The target was a bacterial DUF503 domain-containing protein.

Target sequence: MIIGVLTLDFFLAYSHSLKEKRRFINSFIGRIQHRFNVSVSEVDFQDSWQRARIAVALVNSEGSMVRQVMDKILAEANDYPEAVLSGHKLDLY

Starting antibody Fv, numbered sequentially along each chain: VH: QVQLQQSGAELARPGASVKLSCKASGYTFTNHYMQWLKQRPGQGLEWIGAIYPGYDVTKFTQKFKDKATLTADKSSTTAYMQLSSLASEDSAVYYCARGGRSSNLFAYWGQGTTLTVSS VL: QAVVTQESALTTSPGETVTLTCRSSTGAVTEDNYPNWVQEKPDHLFTGLIGGTSNRAPGVPARFSGSLIGDKAALIITGAQTEDEAIYFCALYFSSQWVFGGGTKLTVL

Predicted structure:
């Protein structure tokens, strides 16, 4: 059993309110939940209007499958012209 | 007042490299994407890529991934684009542009740098 | 790759309302394409006008507005001025890259 956790750090250079940040967060989480069979949530910086940390988790028997899914999610994270993907980390358990 | 001052015109031979600069002032350099664009006569504008100096994050159109290298010097607030393996199709005016607020991703522009590649 | 299509030229008169359009080869233009409008005046003087469909950049006159109309992004100039004679570019965002249209030459007579 392999549990993958992808942690994504975003900086939202053009966000000037929690409302603008929530629009980005809801769009990203919604896109990921719609396209992938994973758990996804904002896990830190909830009170910051320009920072977000989002975690994605999935379980599989194959580590290669976890990496393939997480690579696609990472590509989706880079598909926002107003967001900076400032960091990411994949942990396997 | 946001200002983007680009380096002067360049003349190059095929196969050479050139490094273009864009000096930024009037804002916090590390907090905005710097966009790079190409304009050939009759071809309109092409987006090359962008750099976010605060995190050294870069993005490129696939066409330019192996042609262009984007860097930034935070201390001089200057963005750079190096173009390699120059060919005649690289002759163009190159612009830097800064994104702004409210999804205005091309709000402020430099004056352009003309590159001529000739044998 | 996506193609962004604009009218090649339009003519208007001072005081008239003119609409410039921006079409995507991949389908309807939406908010997720982040429509941006850029003005080019003589000697390569570029200025951003509109971003995110309808948001005016700082200092842009109120006569410039943006919207989605049908399947296209639109730049609307309400009460055109002679100084609005320029080339207007549309940019749309697709899968990690920006695509610019060919530009619309606006003549104000």
């Amino acid at each position: 059993m392999i549990i993958g956790v992808l942690t994504l750090d975003f900086f939202l250079a053009y966000s000037h309110s929690l409302k603008e940040k929530r629009r980005f967060i809801n769009s990203f989480i919604g896109r990921i939940q719609h396209r992938f069979n994973v758990s996804v949530s904002e896990v830190d910086f909830q009170d910051s209007w320009q920072r977000a940390r989002i975690a994605v988790a999935l379980v599989n028997s194959e580590g290669s499958m976890v990496r393939q899914v997480m690579d696609k999610i990472l590509a989706e994270a880079n598909d926002y012209p107003e967001a900076v993907l400032s960091g990411h980390k994949l942990d396997l358990y | 007042q946001v200002q983007l001052q680009q380096s002067g015109a360049e003349l190059a031979r095929p196969g050479a490299s050139v490094k273009l600069s864009c000096k930024a002032s009037g804002y916090t350099f590390t907090n905005h994407y710097m966009q790079w664009l190409k304009q050939r006569p009759g071809q309109g504008l092409e987006w090359i890529g962008a750099i976010y100096p605060g995190y050294d994050v870069t993005k490129f159109t696939q066409k330019f991934k192996d042609k262009a290298t984007l860097t930034a010097d935070k201390s001089s607030t200057t963005a750079y684009m190096q173009l390699s393996s120059l060919a005649s199709e690289d002759s163009a005016v190159y612009y830097c542009a800064r994104g702004g607020r409210s999804s205005n991703l091309f709000a402020y522009w430099g004056q352009g740098t003309t590159l001529t590649v000739s044998s | 790759q996506a193609v962004v299509t604009q009218e090649s030229a339009l003519t208007t008169s001072p005081g008239e309302t003119v609409t410039l359009t921006c079409r995507s080869s991949t389908g309807a233009v939406t908010e997720d394409n982040y429509p941006n409008w850029v003005q080019e005046k003589p000697d390569h003087l570029f200025t951003g006008l509109i971003g995110g469909t309808s948001n005016r950049a700082p200092g842009v006159p109120a006569r410039f507005s943006g919207s989605l109309i049908g399947d296209k992004a639109a730049l609307i100039i309400t009460g055109a001025q002679t100084e609005d004679e320029a080339i207007y570019f549309c940019a749309l965002y697709f899968s990690s890259q920006w695509v610019f249209g060919g530009g619309t030459k606006l003549t104000v007579l």

All structures and binding effects described here were computed, and would need confirming by experiment.

## Step 1: heavy K59Y

Heavy K59Y replaced a lysine that hydrogen-bonded to the backbone of target Tyr80. The substitution was a predicted downgrade to binding. The tyrosine only grazed target Asn78, the pose shifted, and hydrogen bonds to target His16 and Asp79 were lost. A rigid ring probably suited this site less than a flexible, positively charged side chain.

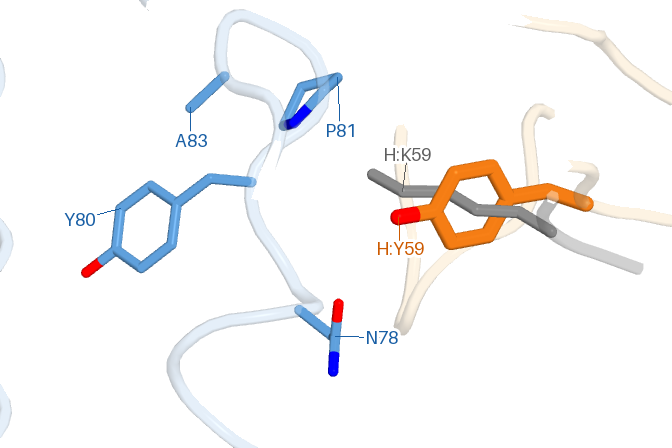
Heavy K59Y, with the old side chain gray, the new one orange, and target Asn78, Tyr80, Pro81 and Ala83 blue. Dashes in these pictures mark polar contacts in a single prediction; the text follows the consensus of the predictions, so the two can differ.

## Step 2: heavy Y52D

Heavy Y52D exchanged a ring that lay against target Phe11, Ala13 and Val84 for a short acid. The variant was expected to bind far less avidly than the starting design. It could not be placed reliably on the target, plausibly because a charge now faced a nonpolar patch.

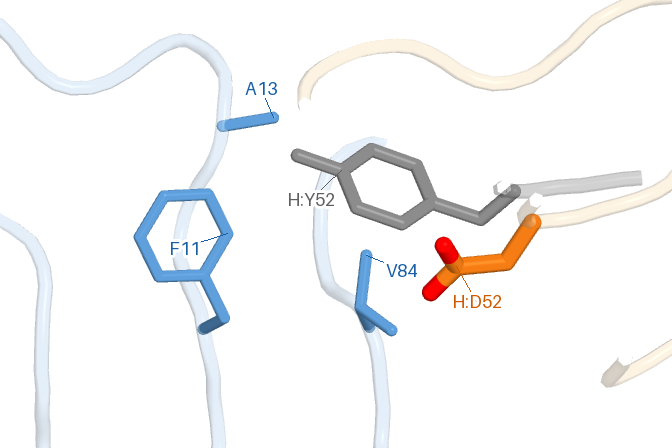
Heavy Y52D, overlaid on the earlier pose, with target Phe11, Ala13 and Val84.

## Step 3: light W98F

Light W98F shrank an aromatic side chain resting on target Pro81. Modelled binding moved neither up nor down appreciably, and tryptophan was retained. Phenylalanine reached the same proline while hydrogen bonds rearranged elsewhere, suggesting that one ring sufficed.

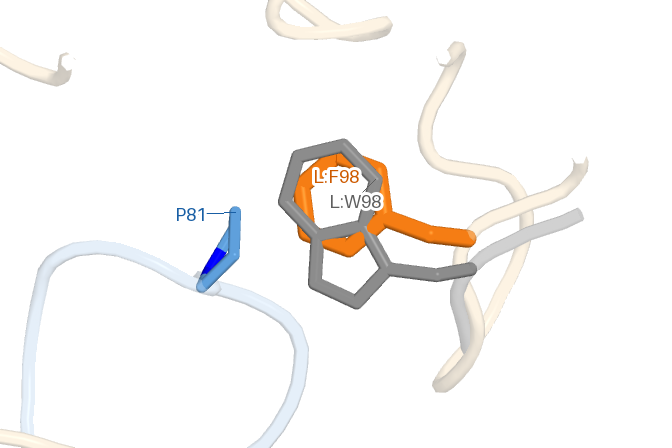
Light W98F with target Pro81.

## Step 4: heavy K59F

Heavy K59F again removed the lysine bonded to the backbone of target Tyr80. The prediction was a downgrade from the starting design. Like tyrosine, phenylalanine merely brushed target Asn78. Both rings gave up a positive charge that may have complemented the nearby acidic stretch of the target.

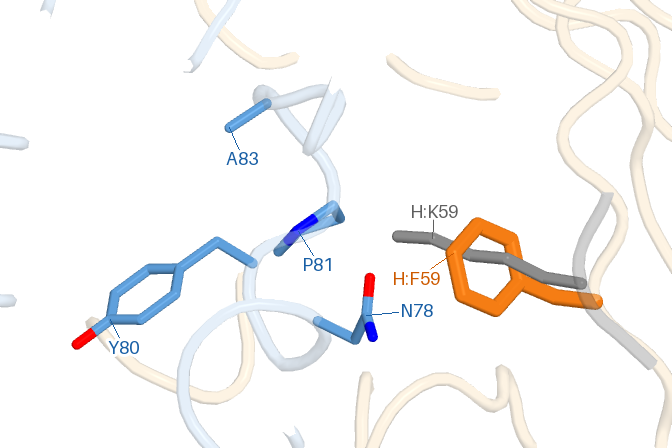
Heavy K59F with target Asn78, Tyr80, Pro81 and Ala83.

## Step 5: heavy Y55F

Heavy Y55F removed the hydroxyl from a ring contacting target Phe11, Val84 and Ser86. This variant was predicted to bind more avidly and became the best design so far. Phenylalanine kept all three contacts. Elsewhere, heavy His32 replaced heavy Tyr33 as hydrogen-bond partner to target Tyr14, and heavy Lys59 bonded to the backbone of target Asn78. A less polar ring was probably easier to bury against this largely hydrophobic surface.

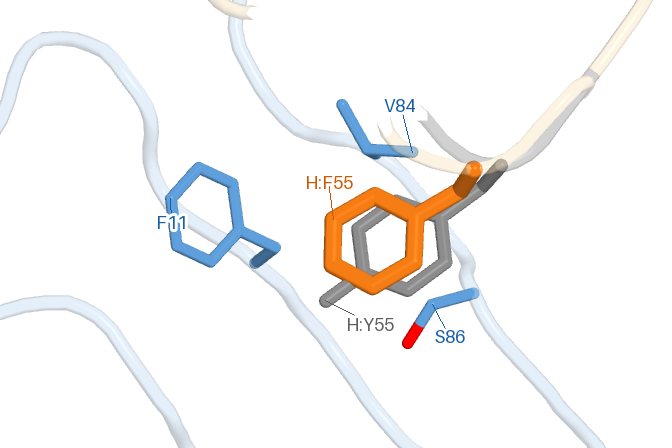
Heavy Y55F with target Phe11, Val84 and Ser86.

## Step 6: heavy L105F + light Y93F

Heavy L105F + light Y93F altered a leucine touching target Glu82 and a tyrosine that bonded to the target Asn78 backbone and lay against Asp79, Tyr80 and Pro81. Computed binding stayed about level, and the pair was not kept. Heavy Phe105 added contacts with target Tyr14 and Pro81, whereas light Phe93 held only target Asp79 and Pro81. Gains in packing may have offset lost hydrogen bonds.

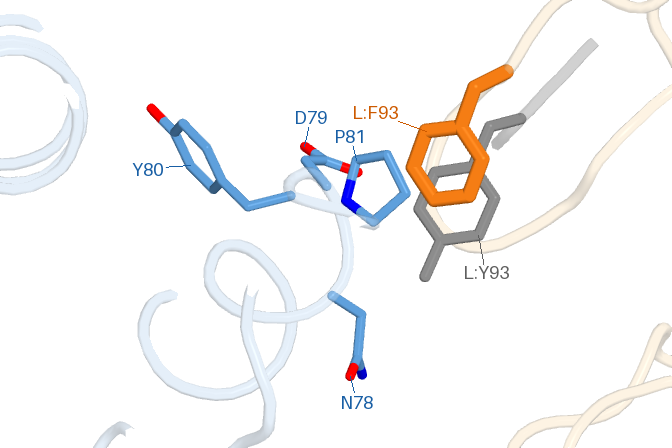
Light Y93F with target Asn78, Asp79, Tyr80 and Pro81.

## Step 7: heavy N31Y

Heavy N31Y enlarged a residue in marginal contact with target Ala13 and Tyr14. It was a predicted downgrade from the best design so far. The tyrosine only skimmed target Ala13, while heavy Lys59 lost its hydrogen bond and heavy Leu105 left target Glu82. The added bulk apparently unsettled the interface without supplying useful packing.

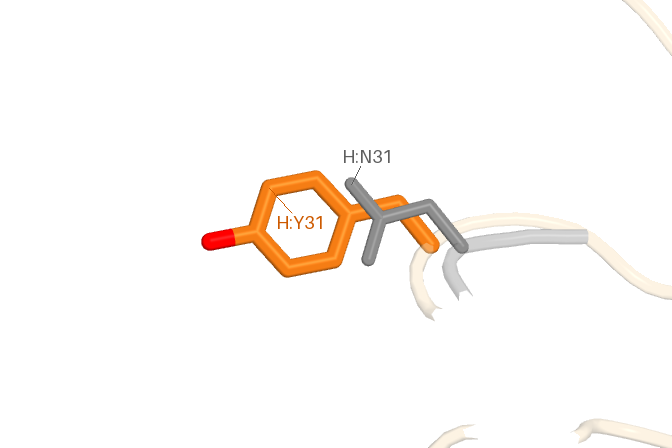
Heavy N31Y, with no target residue near enough to be drawn.

## Step 8: heavy K59L + S102K

Heavy K59L + S102K replaced the lysine bonded to the backbone of target Asn78 and a serine at the fringe of target Glu82. The variant was expected to bind far less avidly. Heavy Leu59 made no lasting contact, and heavy Lys102 formed no salt bridge with the glutamate. The result fitted the earlier losses at heavy position 59, although neither substitution was isolated.

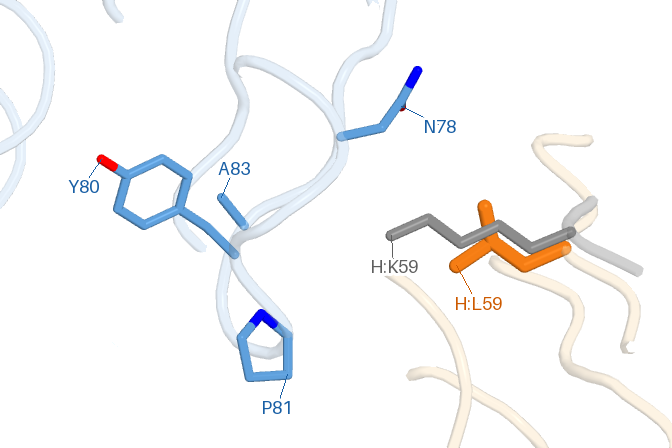
Heavy K59L with target Asn78, Tyr80, Pro81 and Ala83.

## Step 9: heavy L105Y + light D32V + light Y93N

Heavy L105Y + light D32V + light Y93N changed the leucine on target Glu82, an aspartate salt-bridged to target Arg31, and the tyrosine spanning target Asn78 to Pro81. Modelled binding fell sharply. No dependable pose emerged, so loss of the salt bridge and of the light-chain ring remained only candidate explanations.

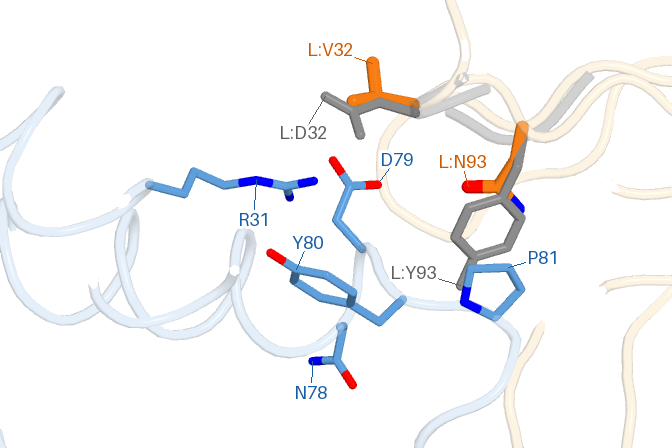
Light Y93N + D32V, overlaid on the earlier pose, with target Arg31, Asn78, Asp79, Tyr80 and Pro81.

## Step 10: heavy L105F + light Y34G

Heavy L105F + light Y34G replaced the leucine beside target Glu82 and a tyrosine resting on target Pro81. The pair was a computed downgrade. Heavy Phe105 again reached target Tyr14, Pro81 and Glu82, but light Gly34 held no stable contact. Since heavy L105F had been tolerated in step 6, removing the tyrosine side chain was the likelier cause.

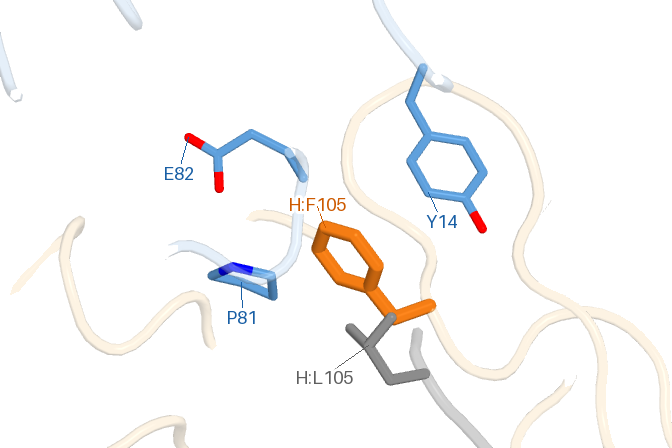
Heavy L105F with target Tyr14, Pro81 and Glu82.

## Step 11: heavy Y33L

Heavy Y33L replaced a tyrosine that contacted target Val84 and hydrogen-bonded to the backbone of target Ala83. The variant was predicted to bind less avidly than the best design so far. Leucine touched target Tyr14 and Val84 but could not make that bond, and the salt bridge to target Arg31 also disappeared. The site seemed to prefer a broad ring to a branched aliphatic group.

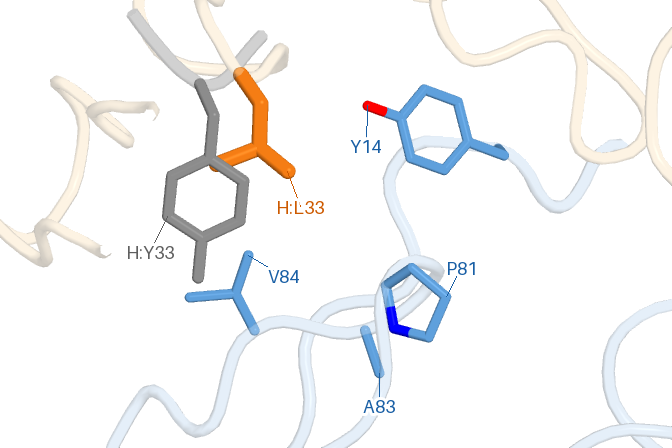
Heavy Y33L with target Tyr14, Pro81, Ala83 and Val84.

## Step 12: heavy S102D + light Y93D + light S96G

Heavy S102D + light Y93D + light S96G changed a serine near target Glu82, the tyrosine along target Asn78 to Pro81, and a serine that touched and hydrogen-bonded to target Asn78. Predicted binding dropped steeply, and the complex could not be modelled with confidence. The new carboxylates may have been repelled by target Asp79 and Glu82, compounding the loss of the ring.

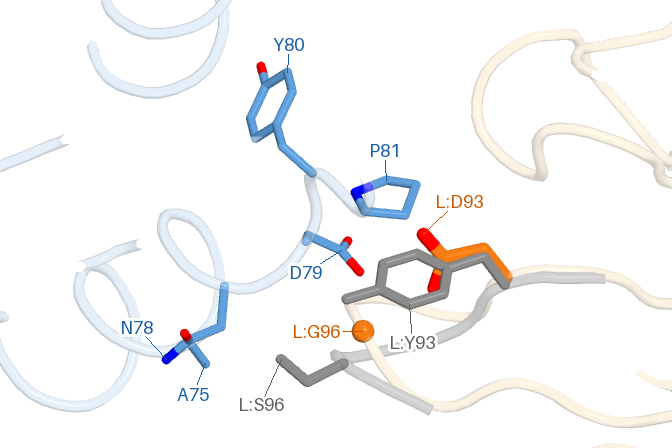
Light Y93D + S96G, overlaid on the earlier pose, with target Ala75, Asn78, Asp79, Tyr80 and Pro81.

## Step 13: heavy F55M + G100L

Heavy F55M + G100L replaced the ring covering target Phe11, Val84 and Ser86 and a glycine that scarcely met target Tyr14. Together they were a predicted downgrade. Methionine retained only target Phe11, and leucine engaged target Tyr14 no better than glycine had. Reduced coverage of the target strands was the probable cost, though the two effects were not separated.

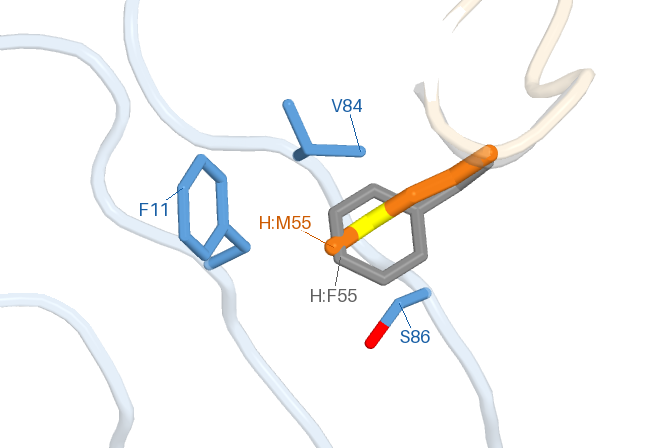
Heavy F55M with target Phe11, Val84 and Ser86.

## Step 14: heavy Y33W + G100I + L105F

Heavy Y33W + G100I + L105F enlarged the tyrosine at target Ala83 and Val84, the glycine near target Tyr14, and the leucine on target Glu82. The variant was expected to bind more avidly, and all three substitutions joined heavy Y55F in the best design so far.

Heavy Trp33 kept target Val84 without the bond to Ala83, heavy Phe105 covered target Pro81 and Glu82, and heavy Ile100 remained peripheral. Target Tyr14 gained a hydrogen bond with the heavy Gly99 backbone and packing from heavy Arg101. A fuller hydrophobic fit may have outweighed the lost hydrogen bonds, including that of heavy Lys59, but no single substitution could be credited.

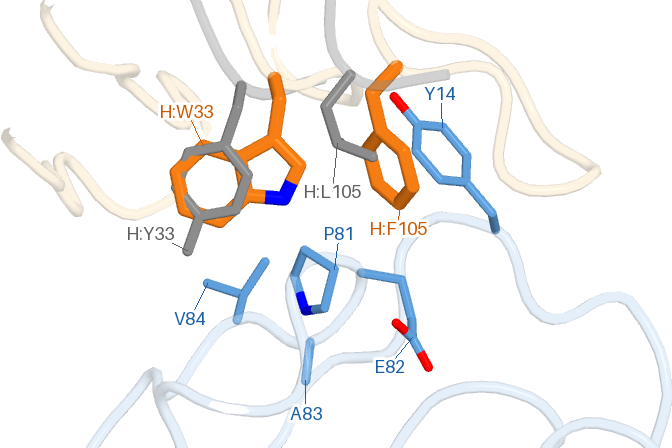
Heavy Y33W + L105F with target Tyr14, Pro81, Glu82, Ala83 and Val84.

## Step 15: light Y93F

Light Y93F, now made alone, removed the hydroxyl from a tyrosine that bonded to the target Asn78 backbone and touched Asp79 and Pro81. Modelled binding was essentially unmoved, and tyrosine stayed. Phenylalanine lost the bond but preserved both packing contacts, implying that the ring mattered more than its hydroxyl.

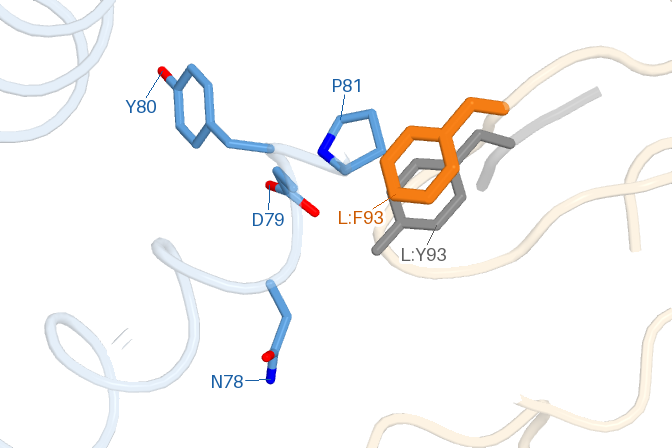
Light Y93F with target Asn78, Asp79, Tyr80 and Pro81.

## Step 16: heavy Y52H

Heavy Y52H put a smaller, more polar ring in place of the tyrosine on target Phe11, Ala13 and Val84. It was a large predicted downgrade. Histidine kept target Phe11 and Val84 but lost Ala13, and light-chain contacts with target Asn78 also lapsed. Together with step 2, this suggested that the patch needed a large, mostly nonpolar ring.

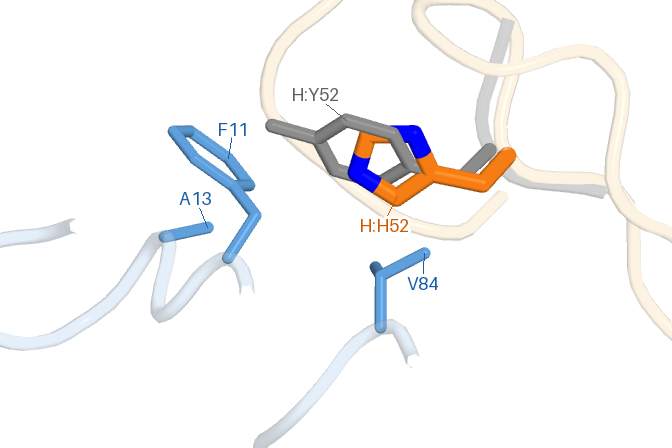
Heavy Y52H with target Phe11, Ala13 and Val84.

## Step 17: heavy S102G + light S96P

Heavy S102G + light S96P replaced two serines, the first without a persistent target contact and the second against target Asn78. The variant was predicted to bind more avidly, and both substitutions were carried forward. Heavy Gly102 lightly touched target Glu82, and light Pro96 stayed on target Asn78. Neighbouring light Ser95 gained a bond to the target Asn78 backbone and packing against Asp79. Proline may have steadied its loop, or glycine eased a turn, but their shares were unresolved.

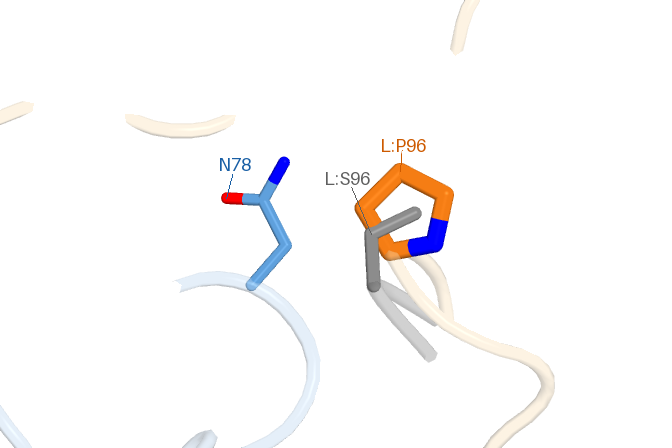
Light S96P with target Asn78.

## Step 18: heavy W33E

Heavy W33E exchanged the tryptophan on target Val84 for an acid. Computed binding moved far below that of the best design so far. Glutamate left the valine and hydrogen-bonded to target Tyr14, which lost its contacts with heavy His32 and Gly99. One new bond apparently could not repay those losses and the cost of burying a charge.

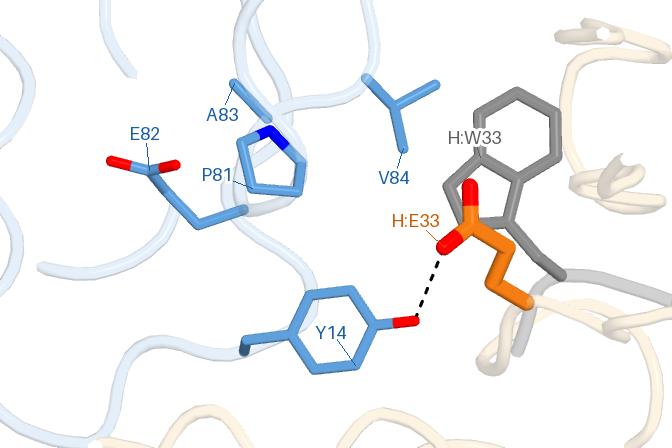
Heavy W33E with target Tyr14, Pro81, Glu82, Ala83 and Val84.

## Final design and predicted preferences

The best design overall came from step 17 and was predicted to bind far better than the start. It carried heavy Y33W + Y55F + G100I + S102G + L105F and light S96P.

Final sequence: VH: QVQLQQSGAELARPGASVKLSCKASGYTFTNHWMQWLKQRPGQGLEWIGAIYPGFDVTKFTQKFKDKATLTADKSSTTAYMQLSSLASEDSAVYYCARGIRGSNFFAYWGQGTTLTVSS VL: QAVVTQESALTTSPGETVTLTCRSSTGAVTEDNYPNWVQEKPDHLFTGLIGGTSNRAPGVPARFSGSLIGDKAALIITGAQTEDEAIYFCALYFSPQWVFGGGTKLTVL

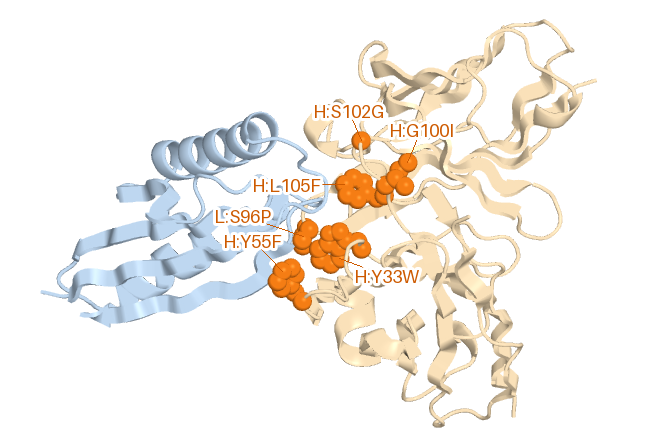
The final complex, with the target pale blue, the binder pale orange, and side chains that differ from the start as orange spheres.

The predictions favored large aromatic side chains over target Phe11, Ala13 and Val84: tyrosine at heavy 52, phenylalanine at heavy 55 and tryptophan at heavy 33. They also favored rings around target Pro81, supplied by heavy Phe105, light Tyr34 and either tyrosine or phenylalanine at light 93. Among the retained substitutions, only heavy Y55F was shown to improve predicted binding alone; the others were favored in groups.

Polar contacts completed the modelled interface. Heavy His32 and the heavy Gly99 backbone held target Tyr14, heavy Arg101 engaged target His16 and Glu20, and heavy Ser103 bonded to target Glu82. Light Ser95, beside light Pro96, bonded to target Asn78 and Asp79. Lysine was preferred at heavy 59, although it made no direct contact in the final model.

The predictions disfavored smaller or acidic replacements at heavy 33 and 52, and aromatic or hydrophobic ones at heavy 59. Less directly, the combined substitutions argued against stripping the rings from heavy 55, light 34 or light 93, and against adding negative charge near target Asp79 and Glu82.